# Fitting an antibody Fv to a metal ABC transporter ATPase

Target, from Paraburkholderia phenazinium: MGIHMQITYVGFAGSAQIESAAAVQFVRLERFGHAIAGCHLAIEALRERPALLARVSAASADAIGGMFGPRLLFDARLDLIARDGDLVPVEHCMHADPNVAVRTAFDKAERQLECGAVGARH

Starting Fv: VH: QVQLQESGPGLVKPSETLSLTCAVSGYSISNMIQWGWIRQPPGKGLEWIGSINRNGRPNYNPSLKSRVTISVDTSKNQFSLKLSSVTAADTAVYYCAGQLDDDDFTINWGQGTLVTVSS VL: QSVLTQPPSVSAAPGQKVTISCSGSSSNIELQFVSWYQQLPGTAPKLLIYDNSKRASGIPDRFSGSKSGTSATLGITGLQTGDEADYYCGTVDSSGHDVFGGGTKLEIK

The two are predicted to dock like this:
Amino acid sequence: MGIHMQITYVGFAGSAQIESAAAVQFVRLERFGHAIAGCHLAIEALRERPALLARVSAASADAIGGMFGPRLLFDARLDLIARDGDLVPVEHCMHADPNVAVRTAFDKAERQLECGAVGARH
Amino acid sequence: QVQLQESGPGLVKPSETLSLTCAVSGYSISNMIQWGWIRQPPGKGLEWIGSINRNGRPNYNPSLKSRVTISVDTSKNQFSLKLSSVTAADTAVYYCAGQLDDDDFTINWGQGTLVTVSS
Amino acid sequence: QSVLTQPPSVSAAPGQKVTISCSGSSSNIELQFVSWYQQLPGTAPKLLIYDNSKRASGIPDRFSGSKSGTSATLGITGLQTGDEADYYCGTVDSSGHDVFGGGTKLEIK
Repeated sequence: MGIHMQITYVGFAGSAQIESAAAVQFVRLERFGHAIAGCHLAIEALRERPALLARVSAASADAIGGMFGPRLLFDARLDLIARDGDLVPVEHCMHADPNVAVRTAFDKAERQLECGAVGARH
Repeated sequence: QVQLQESGPGLVKPSETLSLTCAVSGYSISNMIQWGWIRQPPGKGLEWIGSINRNGRPNYNPSLKSRVTISVDTSKNQFSLKLSSVTAADTAVYYCAGQLDDDDFTINWGQGTLVTVSS
Repeated sequence: QSVLTQPPSVSAAPGQKVTISCSGSSSNIELQFVSWYQQLPGTAPKLLIYDNSKRASGIPDRFSGSKSGTSATLGITGLQTGDEADYYCGTVDSSGHDVFGGGTKLEIK
């Protein structure tokens, strides 16, 4: 039973490097094809600002801004698509390296699936 | 207009601590995001020394980090650099810089001050 | 050895054009904003280009910046003798460390 991933970029055009990193991480979810039909990965580029840093989870960010220009941060949000059609959000993460943001999002998704928590916990 | 000016001894002996102050005029440093220092050895390129942000978190060049302290004194509208255990390799023009909290994150540089490390 | 690689020097005659390259990596130039600075002799560096291609206030449009992959380029057209200076690229890496190129000396014949 196969699963599919869709990727959406917000605030930048994306890159082949990010596509490849996401594809590598997506392999980790294939063994859960009995529970999910796929996932949506949204990656948003945001300028590093003091107000933005207040919104970033300490567990998801190690952001210390560069001085000589605003740093871009990448917020990776992953929604699992359950076989019954429900969208199950995964705690998103933000990092200056989008590969780290993506990997961390999939770490959380895999942990959530291993615990059998496919349905939303609100 | 925002102006930054470095001050401190122009001559420091080896093994001592290099200590510089950056005085800011025309702007309150409490409205800046980050404060930092850059140096340039004579005839060579720019080297970022480090910065400290509004939250008090330092970010130092790994090659220097064990010797660097950057601190901010908002009551005096100043910030400072201390670089310990200096050698002749630390001879450079030292620039301070401040990052404004605007949409373009404007950086204002000081004029630079030469510090020579010599016995 | 600087993290960002620039040619040590370039030269051209007045009125000509020149490009200055800056090579980095995926952890800096590719995914982060690139800035360019002009340093006239005896002065502090001055921002020319930020956000890869945007000119700082008061910078004429004969200065331009672009980025492709892990490389950035500063273009200068209509060269004037006053353009003789050192030029630095700069960016931030994924660890939040500011990095500069080694600098390029522009000589006007």

The site centers on the target loop from I64 to R71, flanked by R47 and R49 and by a patch around I18, F74 and P98. Binder residues are marked HC (heavy chain) or LC (light chain), numbered sequentially along each chain; unmarked residues belong to the target. Each step mutates the template, meaning the best design so far. All structures and binding outcomes are computed estimates, and none has been checked by experiment.

## The central loop and its rim

Were the binder to carry HC I107V and LC S94T, how would it fare against the starting design? Likely better, by prediction, so this becomes the template. The smaller HC V107, in CDR3, still rests against M67 and F68, and LC T94 stays beside D97. LC Q32 gains contact with L72. These subtle changes do not reveal which mutation helps.

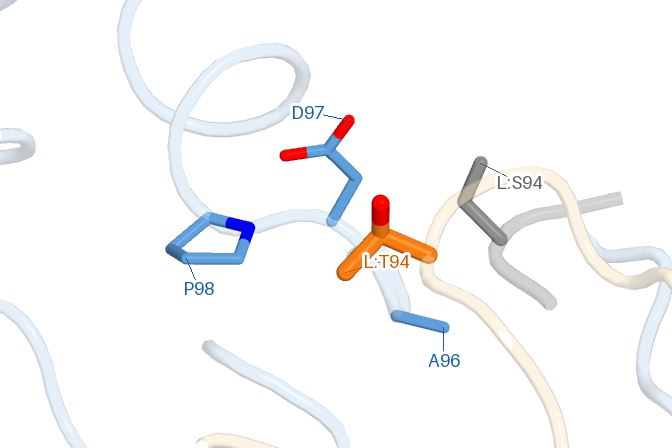
LC S94T near A96, D97 and P98, with the old side chain gray, the new one orange and target residues blue. Each close-up shows one of several predicted models, with close polar atoms joined by dashes; the text counts only contacts that most of the models share.

What is the net effect of HC G36H, HC N59D, HC D104E and LC Q32R? A large predicted loss, and the template stands. HC H36 reaches G66 and M67, and HC D59 trades I64 for a salt bridge with R71. However, HC 104 loses its bridge to R47, and LC R32 keeps the hydrogen bond to the A96 backbone but not the one to L72. The binder moves, perhaps pushed by the added bulk.

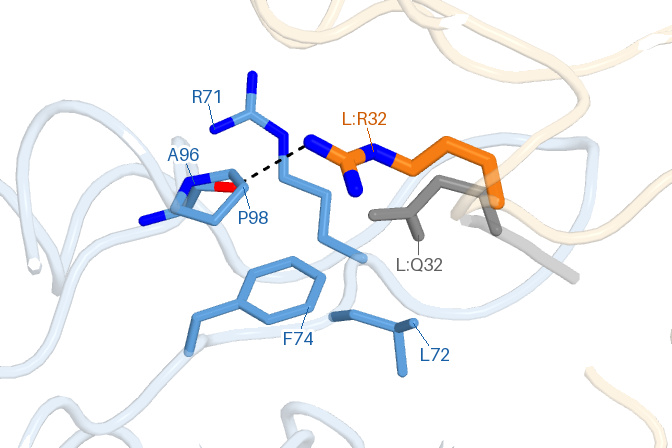
LC Q32R among R71, L72, F74, A96 and P98.

## The patch around I18, F74 and P98

HC R57I with LC L31F: keep or toss? Keep; predicted binding improves, and both enter the template. In CDR1, LC L31 touches F74 and P98, while phenylalanine also reaches S15 and I18. HC I57, in CDR2, gives up a salt bridge with D62 but stays against I64. Better coverage of nonpolar surface plausibly explains the gain, though either mutation could supply it.

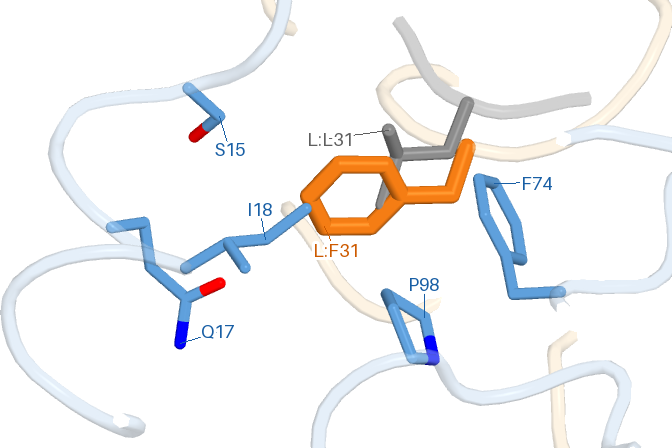
LC L31F beside S15, Q17, I18, F74 and P98.

Do HC D103K and LC F31M compromise binding? Yes, in the model, so both are dropped. The flexible LC M31 retains only F74 from the ring's partners. HC K103 loses the salt bridge to R49 and the backbone hydrogen bond to R47. A positive charge probably suits these arginines poorly.

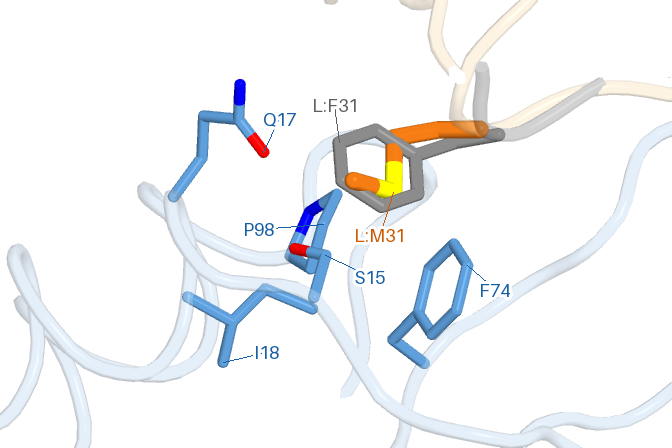
LC F31M with S15, Q17, I18, F74 and P98.

Were the template to carry LC F31E and LC S35R, how would it fare? Far worse, by prediction, and neither is kept. The binder cannot be placed reliably, so contacts offer no explanation. One mutation brings charge to a largely nonpolar patch; the other puts a long, charged side chain where serine only grazes F68. Either could be costly.

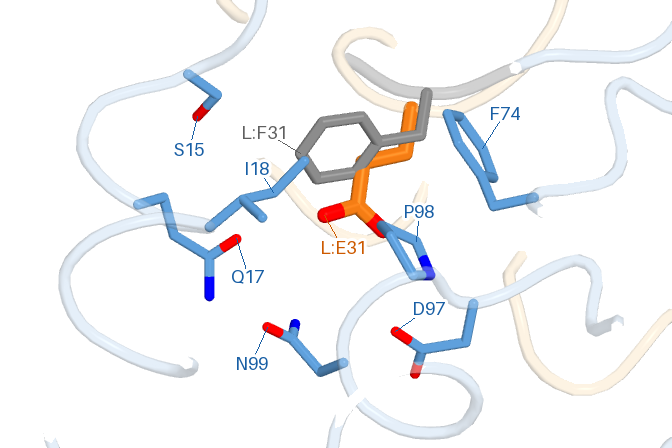
LC F31E, laid onto the template's pose, near I18, F74 and P98.

What is the net effect of HC V107F, LC F31W, LC D51P and LC G96Y? A large computed loss, leaving the template unchanged. LC W31 still covers I18, F74 and P98, and LC Y96 adds contacts around I64 and R71. But LC P51, in CDR2, cannot form the salt bridge to R47, and HC F107 keeps F68 while losing M67. The added aromatic surface apparently fails to compensate.

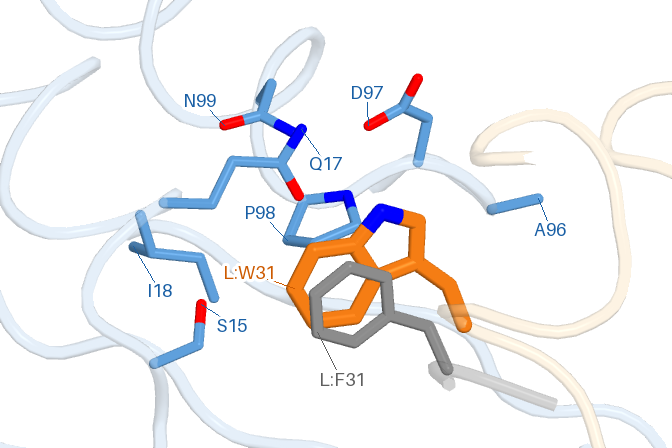
LC F31W near S15, I18 and P98.

## The CDR3 loops, from R47 to R71

HC A97S, HC D104V, LC G96E and LC D98A: keep or toss? Toss; modeled binding worsens. LC A98 still touches M67 and F68 but lacks the carboxylate that hydrogen-bonds to their backbone. HC S97 largely withdraws from the same pair, and HC V104 gives up the R47 salt bridge. A new bridge from LC E96 to R71 seems insufficient to offset these losses.

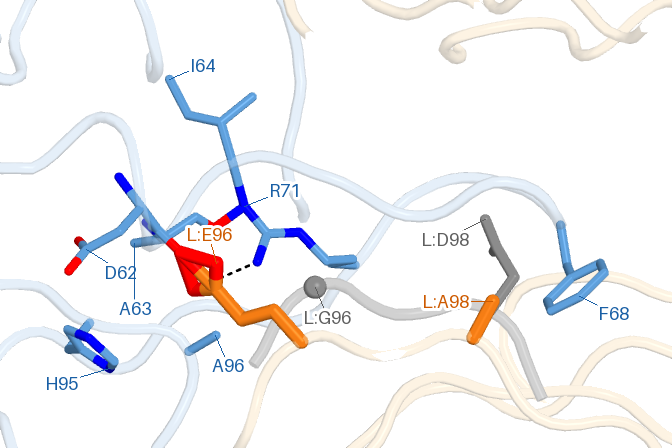
LC D98A and LC G96E with A63, F68 and R71.

Do HC F105W, LC F31A, LC D51S and LC G96L compromise binding? Yes, severely in the prediction, and all are discarded. HC W105 extends the phenylalanine's reach to G69 and R71 and hydrogen-bonds to the E48 backbone, while LC L96 meets G65 and A96. Yet LC A31 leaves its patch mostly uncovered, and LC S51 loses the R47 bridge. Contacts gained in one place need not repay those lost in another.

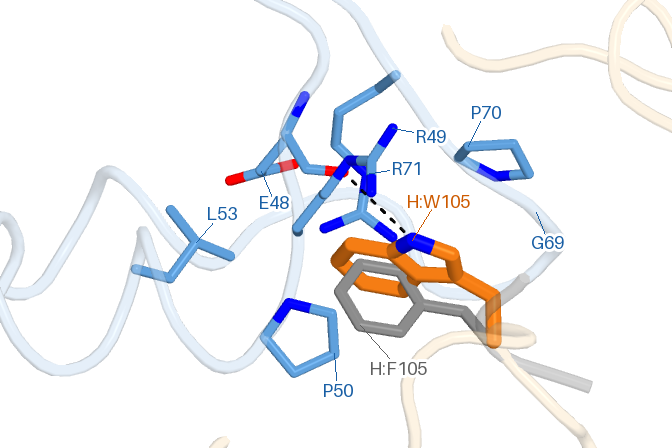
HC F105W among E48, R49, P50, G69, P70 and R71.

Were the template to carry HC Q99K, HC L100P, HC D104E and LC E30Q, how would it fare? Likely better in the model, and all four carry forward. HC K99 preserves the hydrogen bond to the M67 backbone. The longer HC E104 keeps the R47 bridge and adds P70, while LC Q30 turns a glancing contact into a hydrogen bond with Q17. HC 100 makes no lasting target contact before or after, though proline may stiffen CDR3. The credit cannot be divided.

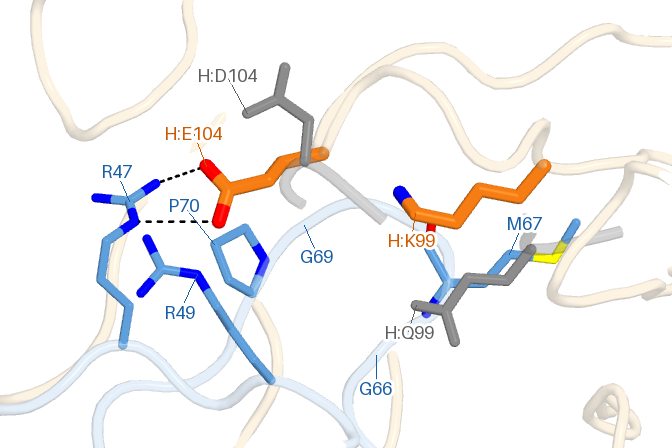
HC Q99K and HC D104E near R47, M67 and P70.

What is the net effect of HC E104Q and LC D98N? Essentially none is predicted, so the template stays. HC Q104 lets go of R47 and P70, suggesting that this bridge is dispensable here. LC N98 loses some packing but keeps the backbone hydrogen bonds to M67 and F68. Hydrogen bonding may therefore matter more than charge at LC 98.

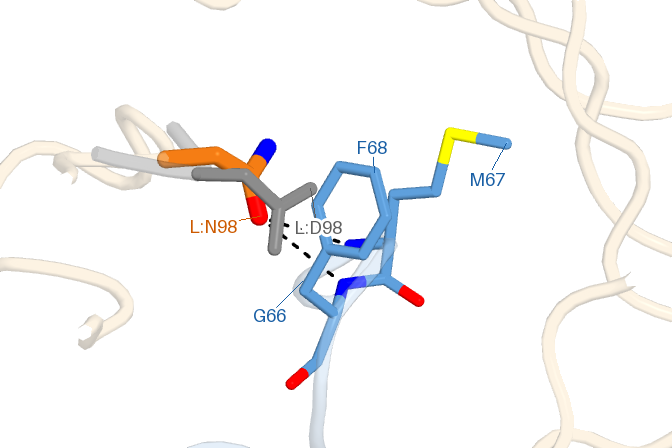
LC D98N beside G66, M67 and F68.

## Between L72 and A96, and the neighboring contacts

HC N59L with LC Q32D: keep or toss? Toss; predicted binding falls sharply. LC Q32 hydrogen-bonds to the backbones of both L72 and A96, whereas aspartate, shorter and unable to donate a hydrogen bond, holds neither. The binder settles differently, with HC L59 leaving I64 and LC F31 leaving I18 and P98. The glutamine may be what keeps this region aligned.

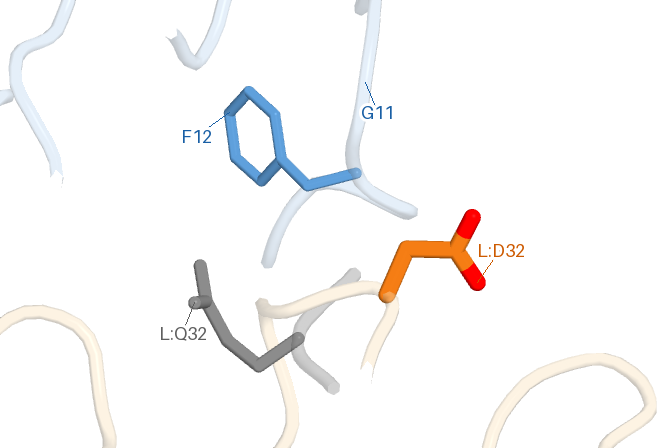
LC Q32D near G11 and F12, with the old binder laid onto the new pose.

Do HC K99Q and LC F31Q compromise binding? Yes, by prediction, and both are set aside. The polar LC Q31 abandons I18, F74 and P98 and merely brushes L72. HC Q99 still touches M67 but loses its hydrogen bond, and HC E104 releases R47. Since HC Q99 makes that bond in earlier templates, the vacated patch is the likelier cause.

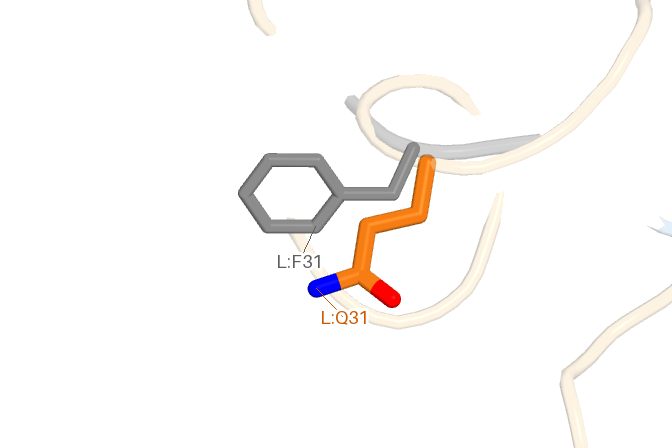
LC F31Q, with the old binder laid onto the new pose and no target residue close enough to draw.

Were the template to carry LC F31R and LC G96Y, how would it fare? Far worse, by computation, so it stays as it is. No dependable placement emerges, leaving the cause uncertain. Arginine replaces the ring facing I18, F74 and P98 with a charge, while tyrosine adds bulk where glycine skims I64, G66 and R71.

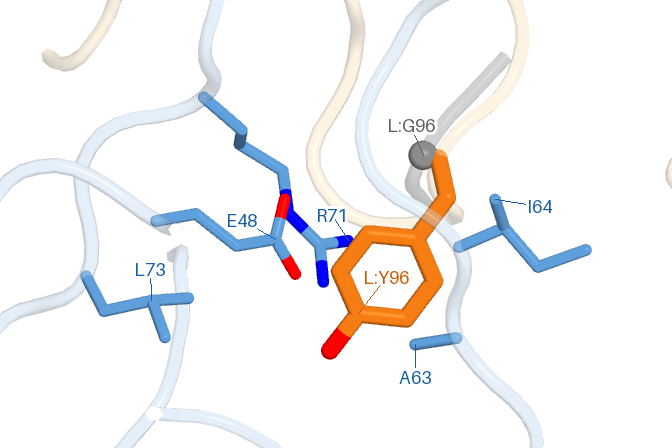
LC G96Y, laid onto the template's pose, near A63, I64 and R71.

What is the net effect of HC F105Y and LC T94S? About none in the prediction, and the template remains. HC Y105 lies against G69 and P70 just as phenylalanine does, so the hydroxyl appears tolerated. LC S94 loses D97 but keeps A96 and the backbone hydrogen bond to R71, which needs no methyl group.

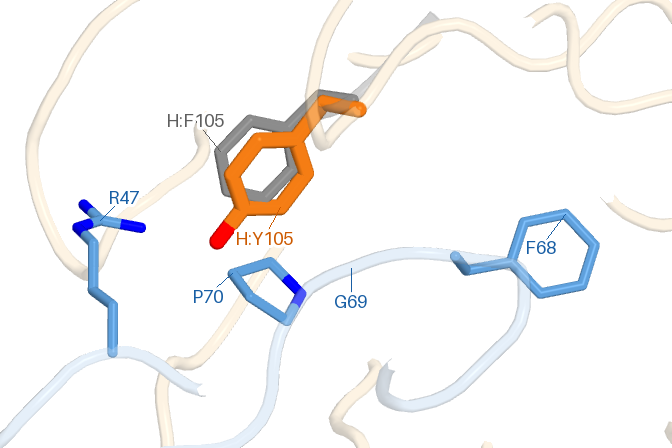
HC F105Y with R47, F68, G69 and P70.

LC Q32L with LC D93W: keep or toss? Toss; modeled binding is far worse. Leucine has no amide to bond with the L72 and A96 backbones, and LC W93 finds no stable partner where aspartate grazes R71. The binder repositions, pulling LC F31 off I18 and F74. Every tested replacement of LC Q32 accompanies such movement and a large predicted loss, though none is tested alone.

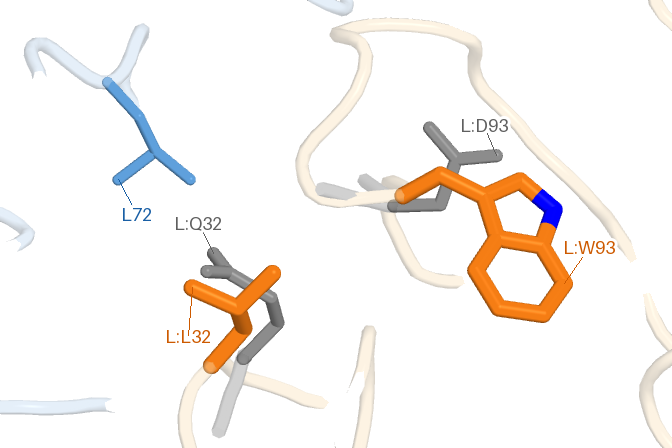
LC Q32L and LC D93W near L72, with the old binder laid onto the new pose.

Do HC N59L, LC Q30H, LC F31S and LC S95D compromise binding? No, they roughly match the template in the prediction, without replacing it. LC S31 loses I18 but still touches F74 and P98, and LC H30 rests against Q17 and hydrogen-bonds to S15. LC D95, like serine, hardly engages R71. New HC CDR2 contacts with D62 and A63 may compensate for the missing ring, which is evidently not indispensable. HC L59 stays on I64, pointing to LC Q32D as the trouble in their earlier pairing.

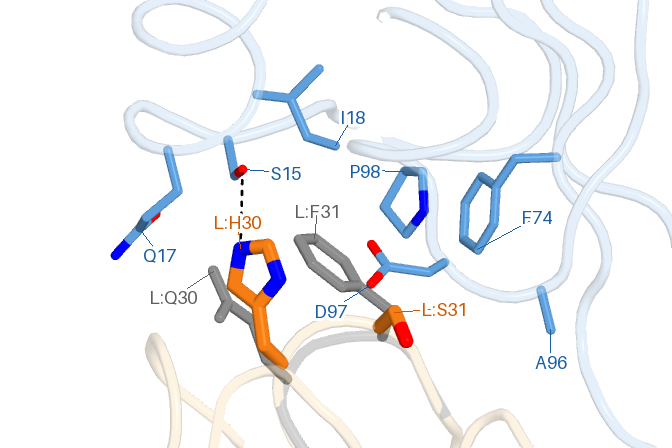
LC F31S and LC Q30H among S15, Q17, I18, F74 and P98.

## What the target wants

The best design carries HC R57I, Q99K, L100P, D104E and I107V, with LC E30Q, L31F and S94T. It is predicted to bind far better than the start, through a confidently modeled interface.

Its sequences: VH: QVQLQESGPGLVKPSETLSLTCAVSGYSISNMIQWGWIRQPPGKGLEWIGSINRNGIPNYNPSLKSRVTISVDTSKNQFSLKLSSVTAADTAVYYCAGKPDDDEFTVNWGQGTLVTVSS VL: QSVLTQPPSVSAAPGQKVTISCSGSSSNIQFQFVSWYQQLPGTAPKLLIYDNSKRASGIPDRFSGSKSGTSATLGITGLQTGDEADYYCGTVDTSGHDVFGGGTKLEIK

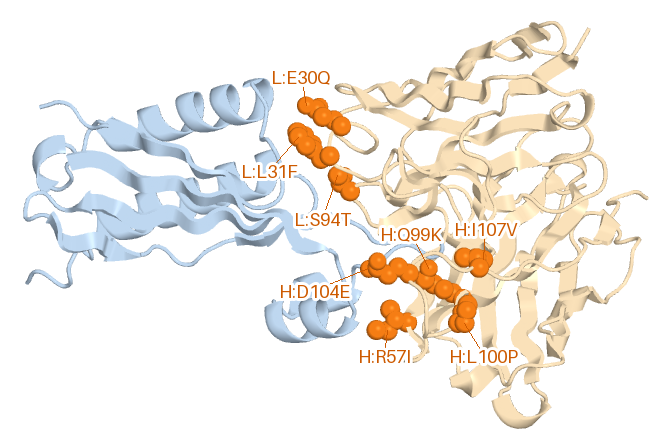
The final complex, with the target pale blue, the binder pale orange and side chains that differ from the start as orange spheres.

The predictions favor a nonpolar cradle for M67 and F68, built from HC I38, A97, V107 and W109 and LC F100. Polar side chains hold that loop's backbone: HC Q34, HC K99 and aspartate or asparagine at LC 98. They also favor glutamine at LC 32 for the L72 and A96 backbones, aspartate at LC 51 for R47, and phenylalanine or tyrosine at HC 105 against P70. Phenylalanine at LC 31 suits I18, F74 and P98, although serine is tolerated alongside other changes, and a hydrogen-bonding LC 30 reaches Q17 or S15.

The predictions disfavor replacing LC Q32 or LC D51, putting charge at LC 31 or lysine at HC 103, and enlarging LC G96. Because these mutations all come in combinations, each warning remains an inference.